# Side-chain edits in a minibinder against a Phytophthora protein

The target was a Helitron helicase-like domain-containing protein from Phytophthora.

Target sequence: MTCNPTWEEIQEKIPEPNQSAQDRPDIVARVWQQKLAELLKDLDEGVLGRVMARIYVVEFQKRGLPHAHILVILADEDKPRRREIIDKLVSAELPDAELNPQLYETILTSMMHGPCGAANPNSPCMKDGKCTKGYPKPLVEVTQGNVNGFPVYRRRRRPPGVLKFKGREYDNATINQWVVPYNPYLSQKYNCHINVEVCTALTTVKYLYKYVYKGSDKAVITVETVRGESHRAMIEPNEILRYLNARYISPVEACMRLLDFSVQGKTHSIVQLTIHLENEQL

Starting binder sequence: SSEMYQRFITMLRLLIIIFPGEDEETHQFLMDLAKEVEANPNMSPEQQREKMKQLHNFLIALFEAAGDPGDAEILADLREMLKEIEALQ

Here is the predicted structure of the unmutated complex.
Amino acid sequence: MTCNPTWEEIQEKIPEPNQSAQDRPDIVARVWQQKLAELLKDLDEGVLGRVMARIYVVEFQKRGLPHAHILVILADEDKPRRREIIDKLVSAELPDAELNPQLYETILTSMMHGPCGAANPNSPCMKDGKCTKGYPKPLVEVTQGNVNGFPVYRRRRRPPGVLKFKGREYDNATINQWVVPYNPYLSQKYNCHINVEVCTALTTVKYLYKYVYKGSDKAVITVETVRGESHRAMIEPNEILRYLNARYISPVEACMRLLDFSVQGKTHSIVQLTIHLENEQL
Amino acid sequence: SSEMYQRFITMLRLLIIIFPGEDEETHQFLMDLAKEVEANPNMSPEQQREKMKQLHNFLIALFEAAGDPGDAEILADLREMLKEIEALQ
């Protein structure tokens, strides 16, 4: 989940009409913490299935806005192994504009990657003439097998035409190649960039080893097992040094630390991070 | 030391959740390792290192068997940590 500086809760609390969210990192930090707490509660209440473990980290992007990476380990009976279950949890397609007009606007605003490639070679995702995020994604009629630990999500071809949205133009036939995978309920509720993906057991092991065991963690981890056991690993040597030096710390991160807002979850819940495909559009 | 062993215990418990029985060999290995750890809460530092080495060798074998070129970094990390654990002797 990436902070949306245009959230109504942020804009309403800015006292002066010529101020922006960038001028009020204290307001952004407070709203962000509330939104993150709400998201973690939704996950613990089973919006994606019954949670056995979760791990999250808060990071700050180059614009200084916070985002959370959340790994959710579901109960064995709720794990999305079948195409039909995966498709209920994750969409990589533009929603129907008539049936879901709010979600349609949210996805076009917050969940579009690029276009990048030869048409936009200076896009932040481009390295050596190739997208580092692997866009455009293939158009496929059905969700299928894993590539690099993730399903190839269904991305159907749409009718021919031009789709215009807020001064941007898309090829309507191929627009689904550029949709970042999302959960319809979470995207509509939070109205921000929120990438949701299913990953393999081996991809999960890589993540856990990096953040729990190796200790090169840019995050604080709270772990609760089925037996209600909680383990907290706080591994921030490079992040603490960067914060203390203040040279590259965003105003929002500084406010969160000064206000004693944890960049960590203190909960009896299990923490899980979703692997993130970032769009630096906002 | 004690923090490294606590992280090992946490990791072991999470791996059991990830592998609940679909891969019987993986699940059985993890459960057997967990039973040994639980049966001896006062393991010597040498015994603790042996258990951590067993887990790391198992994870290396797991990623090697999968054969994914994208796993080169995790394999390097696991092998480096295994050397660090061995050097504590």

All structures and effects on binding described here were computed by a structure prediction model, and none was measured in a laboratory.

## 1. R13K/I18F/G70K

In the prediction, the R13K/I18F/G70K candidate looked like a step backward from the starting design. I18, on binder helix 1, had rested against target A201, T204 and L208 and made a backbone hydrogen bond to target K79. The bulkier phenylalanine gave these up for target A53, R54, I55, L71 and I73 as the binder shifted. Binder positions 13 and 70 had little or no contact before or after, which made I18F the likeliest cause.

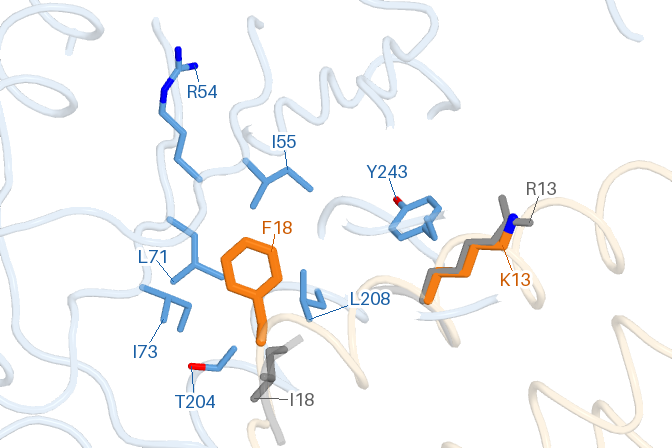
I18F and R13K near target I55, I73, T204 and L208, with the old binder overlaid on the new pose, old side chains gray, new ones orange and target residues blue. Here and below, any dashes link polar atoms that lie close in one sampled model; the text goes by what most predictions agree on, which may be fewer bonds.

## 2. F63D

The F63D edit severely compromised predicted affinity. On binder helix 3, F63 had covered target L202, V205 and K206. Aspartate formed a salt bridge with that lysine but abandoned the leucine and valine, and the binder moved. An ion pair was apparently a poor exchange for burying this nonpolar surface.

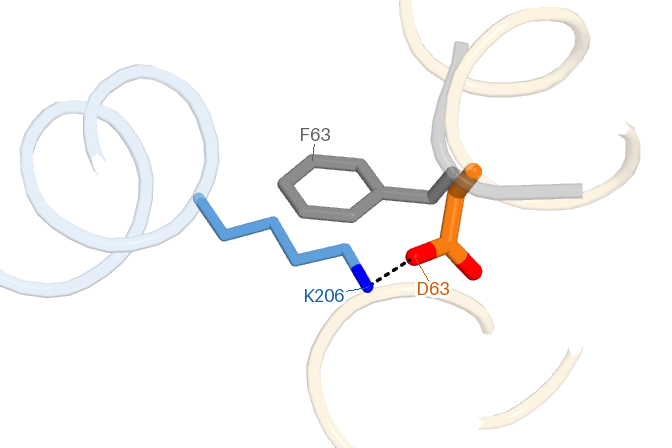
F63D beside target K206, with the old binder overlaid on the new pose.

## 3. M11F/L15I/F63E

Judged against the current lead, still the starting design, the modelled hold of M11F/L15I/F63E was far looser. On binder helix 1, F11 added contact with target Y213, and I15 with target L208. Binder E63, however, paired with target K206 and left L202 and V205, much as aspartate had. The salt bridge from binder E22 to target R81 also disappeared. The parallel with F63D implicated position 63 without clearing the other edits.

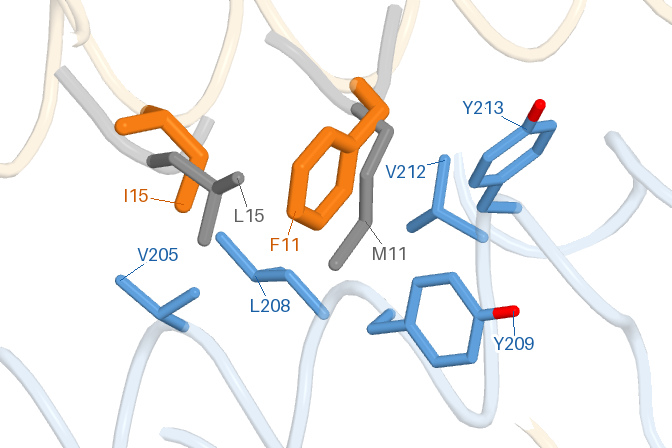
M11F and L15I among target V205, L208, Y209 and Y213, with the old binder superimposed on the new pose.

## 4. F19M

The F19M candidate looked like a setback in the model. F19, at the end of binder helix 1, had lain against target A201 and V205, whereas methionine only grazed the valine. Hydrophobicity alone seemed insufficient, perhaps because a flexible chain could not replace the broad, rigid ring.

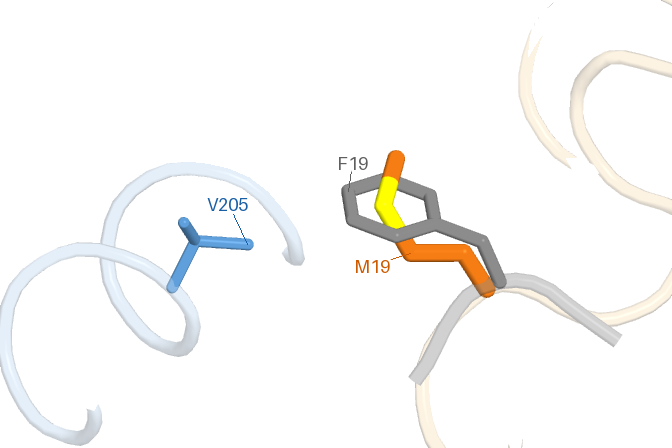
F19M beside target V205, with the old binder overlaid on the new pose.

## 5. I18V/E22D/I74E

The I18V/E22D/I74E edits left predicted affinity about unchanged and were not kept. Binder V18 retained target A201 and T204 but lost L208 and the hydrogen bond to K79. In the following binder loop, the shorter D22 no longer bridged to target R81. On binder helix 4, E74 stayed against target K206 but left Y209. These losses did not explain the even result, though they suggested that some contacts were dispensable.

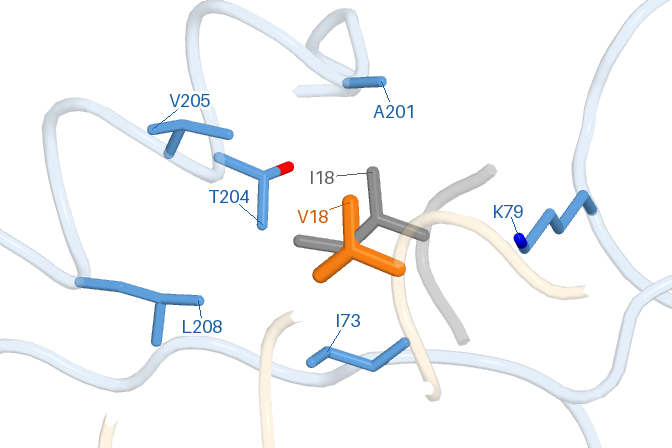
I18V with target K79, A201, T204 and L208.

## 6. F19V

Relative to the current lead, the F19V candidate had a looser predicted hold. Valine made no lasting contact where the ring had met target A201 and V205, and binder T10 slipped away from target V212. As with methionine, a smaller nonpolar side chain appeared unable to fill the site.

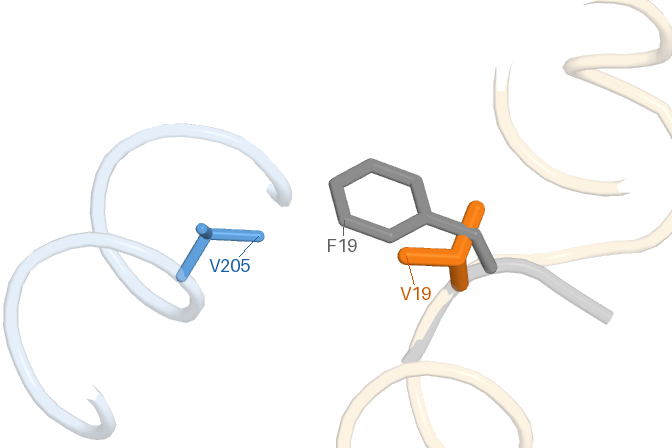
F19V near target V205, with the old binder superimposed on the new pose.

## 7. I18F

On its own, I18F looked like a step backward in predicted binding. The ring again left target A201, T204 and L208 for A53, I55, L71 and I73, and the hydrogen bond to target K79 was lost. New contacts from binder M11, L15 and P20 did not compensate. Since the valine candidate had lost the same bond without penalty, the likelier fault was a ring too large for the original site.

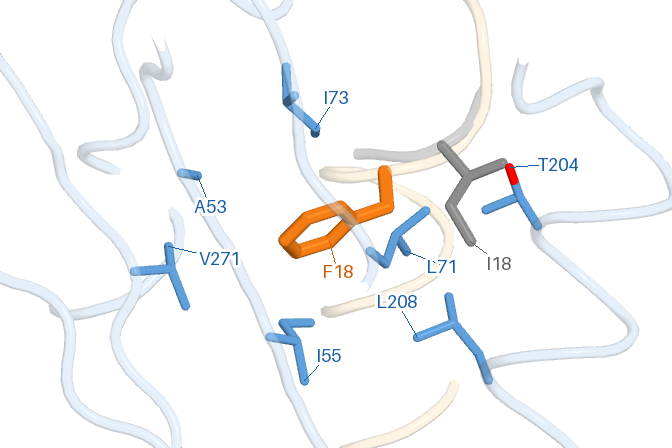
I18F among target A53, I55, L71 and I73, with the old binder overlaid on the new pose.

## 8. T10I/P20E/L78M

The T10I/P20E/L78M edits boosted predicted affinity, and this candidate became the current lead. On binder helix 1, T10 had touched target V212, while the more hydrophobic isoleucine reached target I221 and I235. In the binder loop, P20 had only brushed target D76 and K79. Glutamate lay against that aspartate, despite their like charges, and made a backbone hydrogen bond to the lysine, as binder I17 now did too. On helix 4, binder M78 preserved the contact with target Y209. Nonpolar burial or a backbone freed of proline may have helped, but no edit was tested alone.

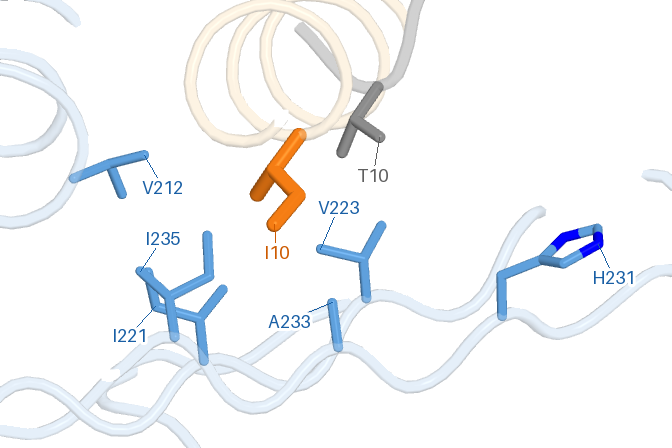
T10I with target V212, I221 and I235.

## 9. F63Y

Judged against the new lead, the modelled hold of F63Y was neither firmer nor looser, and F63 stayed. Tyrosine still covered target L202 and V205 and added hydrogen bonds to the target backbone at L202 and K206. The ring probably supplied what mattered, with the hydroxyl bringing no evident net gain.

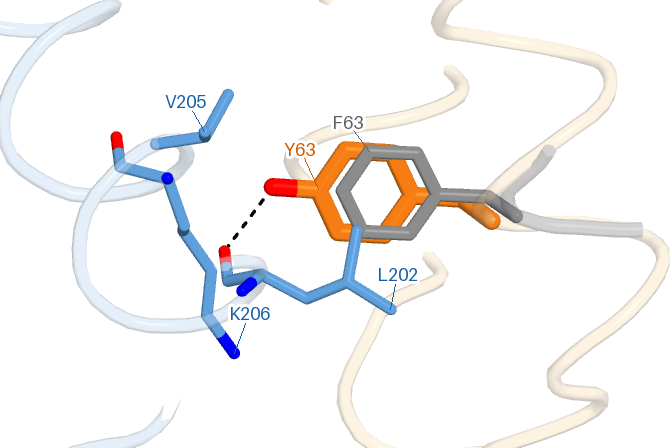
F63Y against target L202, V205 and K206.

## 10. R13T/L14W/L15Y

The R13T/L14W/L15Y candidate looked like a large step backward in the prediction. Binder position 13 exchanged target V223 for I235. Binder W14 kept target I55 and V223 but lost L208, while binder Y15 added a hydrogen bond to the backbone of target V205. Farther along, binder I17 and I18 both lost their backbone bonds to target K79. The adjacent large rings may have displaced helix 1, although their effects could not be separated.

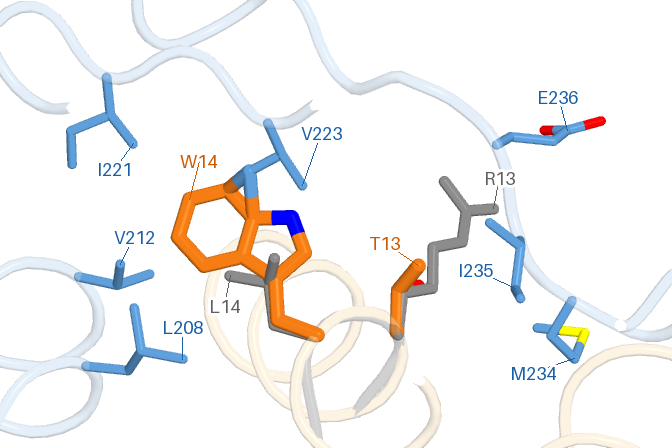
L14W and R13T near target L208, V223 and I235, with the old binder superimposed on the new pose.

## 11. I17L

The I17L edit raised predicted affinity and was carried forward in the current lead. Near the end of binder helix 1, leucine kept the contact with target M52 and the backbone bond to K79, but no longer touched target I73. The contacts did not explain the gain. Leucine suits helices better than the β-branched isoleucine and may have let the binder settle more favorably.

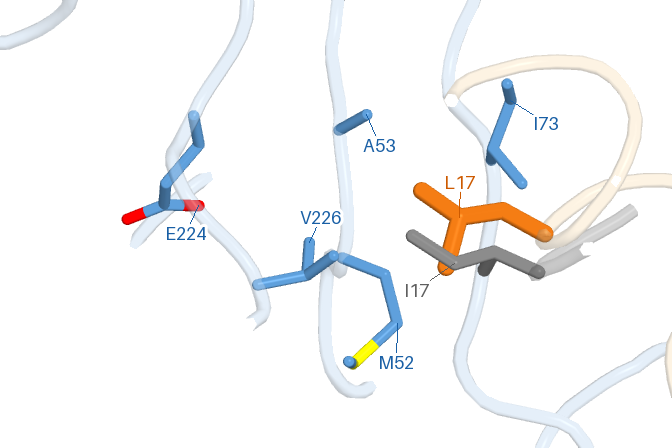
I17L beside target M52, A53 and I73.

## 12. E3M/L14E/F63L

Compared with the current lead, E3M/L14E/F63L was predicted to hold the target more loosely. Binder position 3, previously free, only skimmed target E236. Binder E14 kept leucine's neighbors, target I73 and L208, presumably at the cost of stripping water from a charged group. Binder L63 retained target L202 and K206 but lost V205. Either change could have outweighed a new salt bridge between binder D68 and target K206.

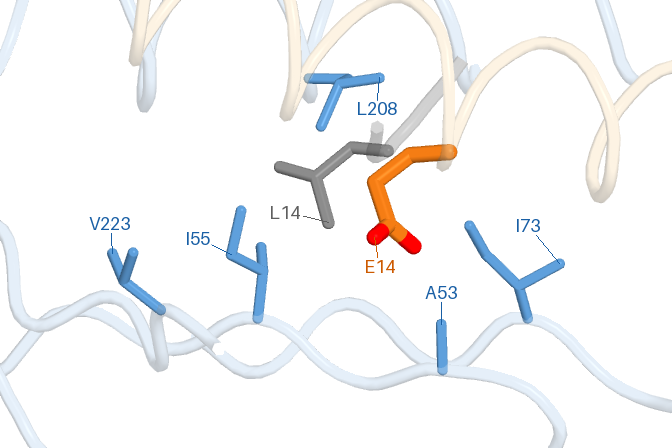
L14E among target I55, I73, L208 and V223.

## 13. G21N/M43D/M81I

In the model, G21N/M43D/M81I looked like a wash, and the lead stood. Binder loop residue G21 had scarcely met the target, whereas asparagine hydrogen-bonded to target D76. On binder helix 4, I81 added target Y209 to the existing contact with Y213, while binder position 43 remained outside the interface. The backbone bond from binder E20 switched from target K79 to R81. The added contacts brought no clear benefit.

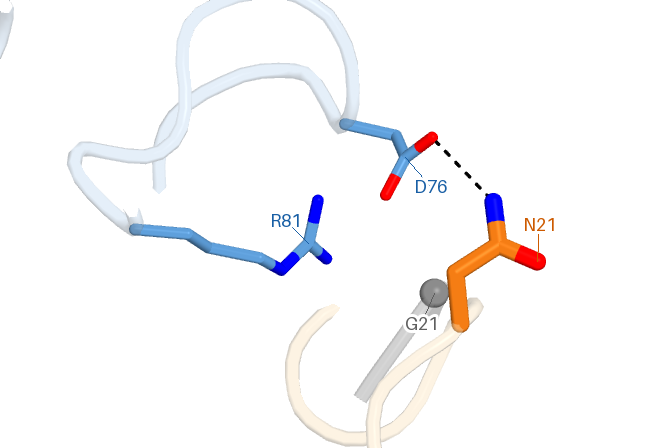
G21N with target D76 and R81.

## 14. L14I/I18L/F63E

The L14I/I18L/F63E edits compromised computed affinity. Binder I14 kept target L208 and traded I73 for I55, I221 and V223, while binder L18 reproduced isoleucine's contacts. Binder E63 touched only target L202, and both it and binder L15 lost target V205. Removal of the ring was again a plausible cause, though it was not isolated here.

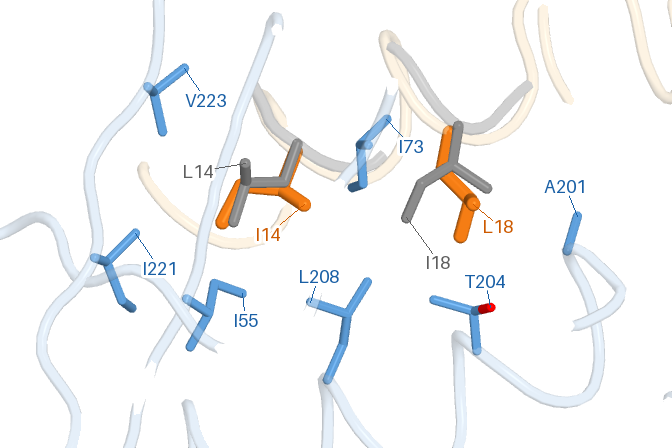
I18L and L14I among target I55, I73, A201, T204 and L208.

## 15. R7V/R13Q/E38Y

Against the current lead, the predicted hold of R7V/R13Q/E38Y was neither firmer nor looser, and the edits were dropped. On binder helix 1, R7 had leaned on target V212 and hydrogen-bonded to its backbone. Valine met target Y213 instead, apparently an even exchange. Binder positions 13 and 38 made no persistent contact in either form.

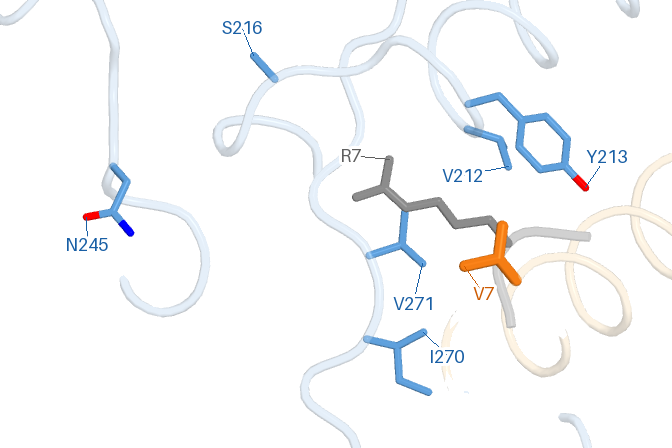
R7V near target V212 and Y213.

## The best design and what the target favors

The best design was candidate 11, which carried T10I/I17L/P20E/L78M. Its predicted binding was far better than that of the starting design, and its interface was modelled with confidence.

Final binder sequence: SSEMYQRFIIMLRLLILIFEGEDEETHQFLMDLAKEVEANPNMSPEQQREKMKQLHNFLIALFEAAGDPGDAEILADMREMLKEIEALQ

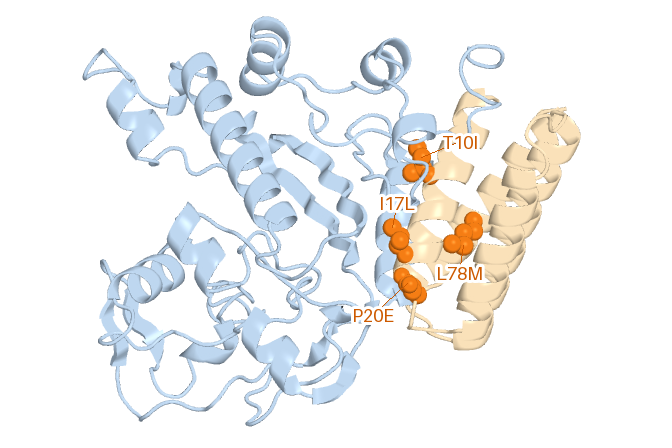
The final complex, with the target pale blue, the binder pale orange and side chains that differ from the start as orange spheres.

The predictions favored nonpolar coverage of the target's helical face from A201 to Y213. The clearest preferences were for phenylalanine at binder position 19 and an aromatic ring, phenylalanine or tyrosine, at 63. On binder helix 1, they favored medium-sized nonpolar side chains: M11, L14, L15, I18 and leucine over isoleucine at 17. Binder I10, E20 and M78 were favored as a group.

In the best model, binder H56, I74, M78 and M81 covered target Y209 and Y213. Polar contacts bordered this core, with backbone bonds from binder positions 17, 18 and 20 to target K79, and salt bridges from binder E22 and D71 to target R81 and K206, respectively.

The predictions disfavored an acid at binder position 63, smaller side chains at 19 and phenylalanine at 18. Less certainly, since the edits came in combinations, they also argued against a charge at 14 and large rings at 14 and 15.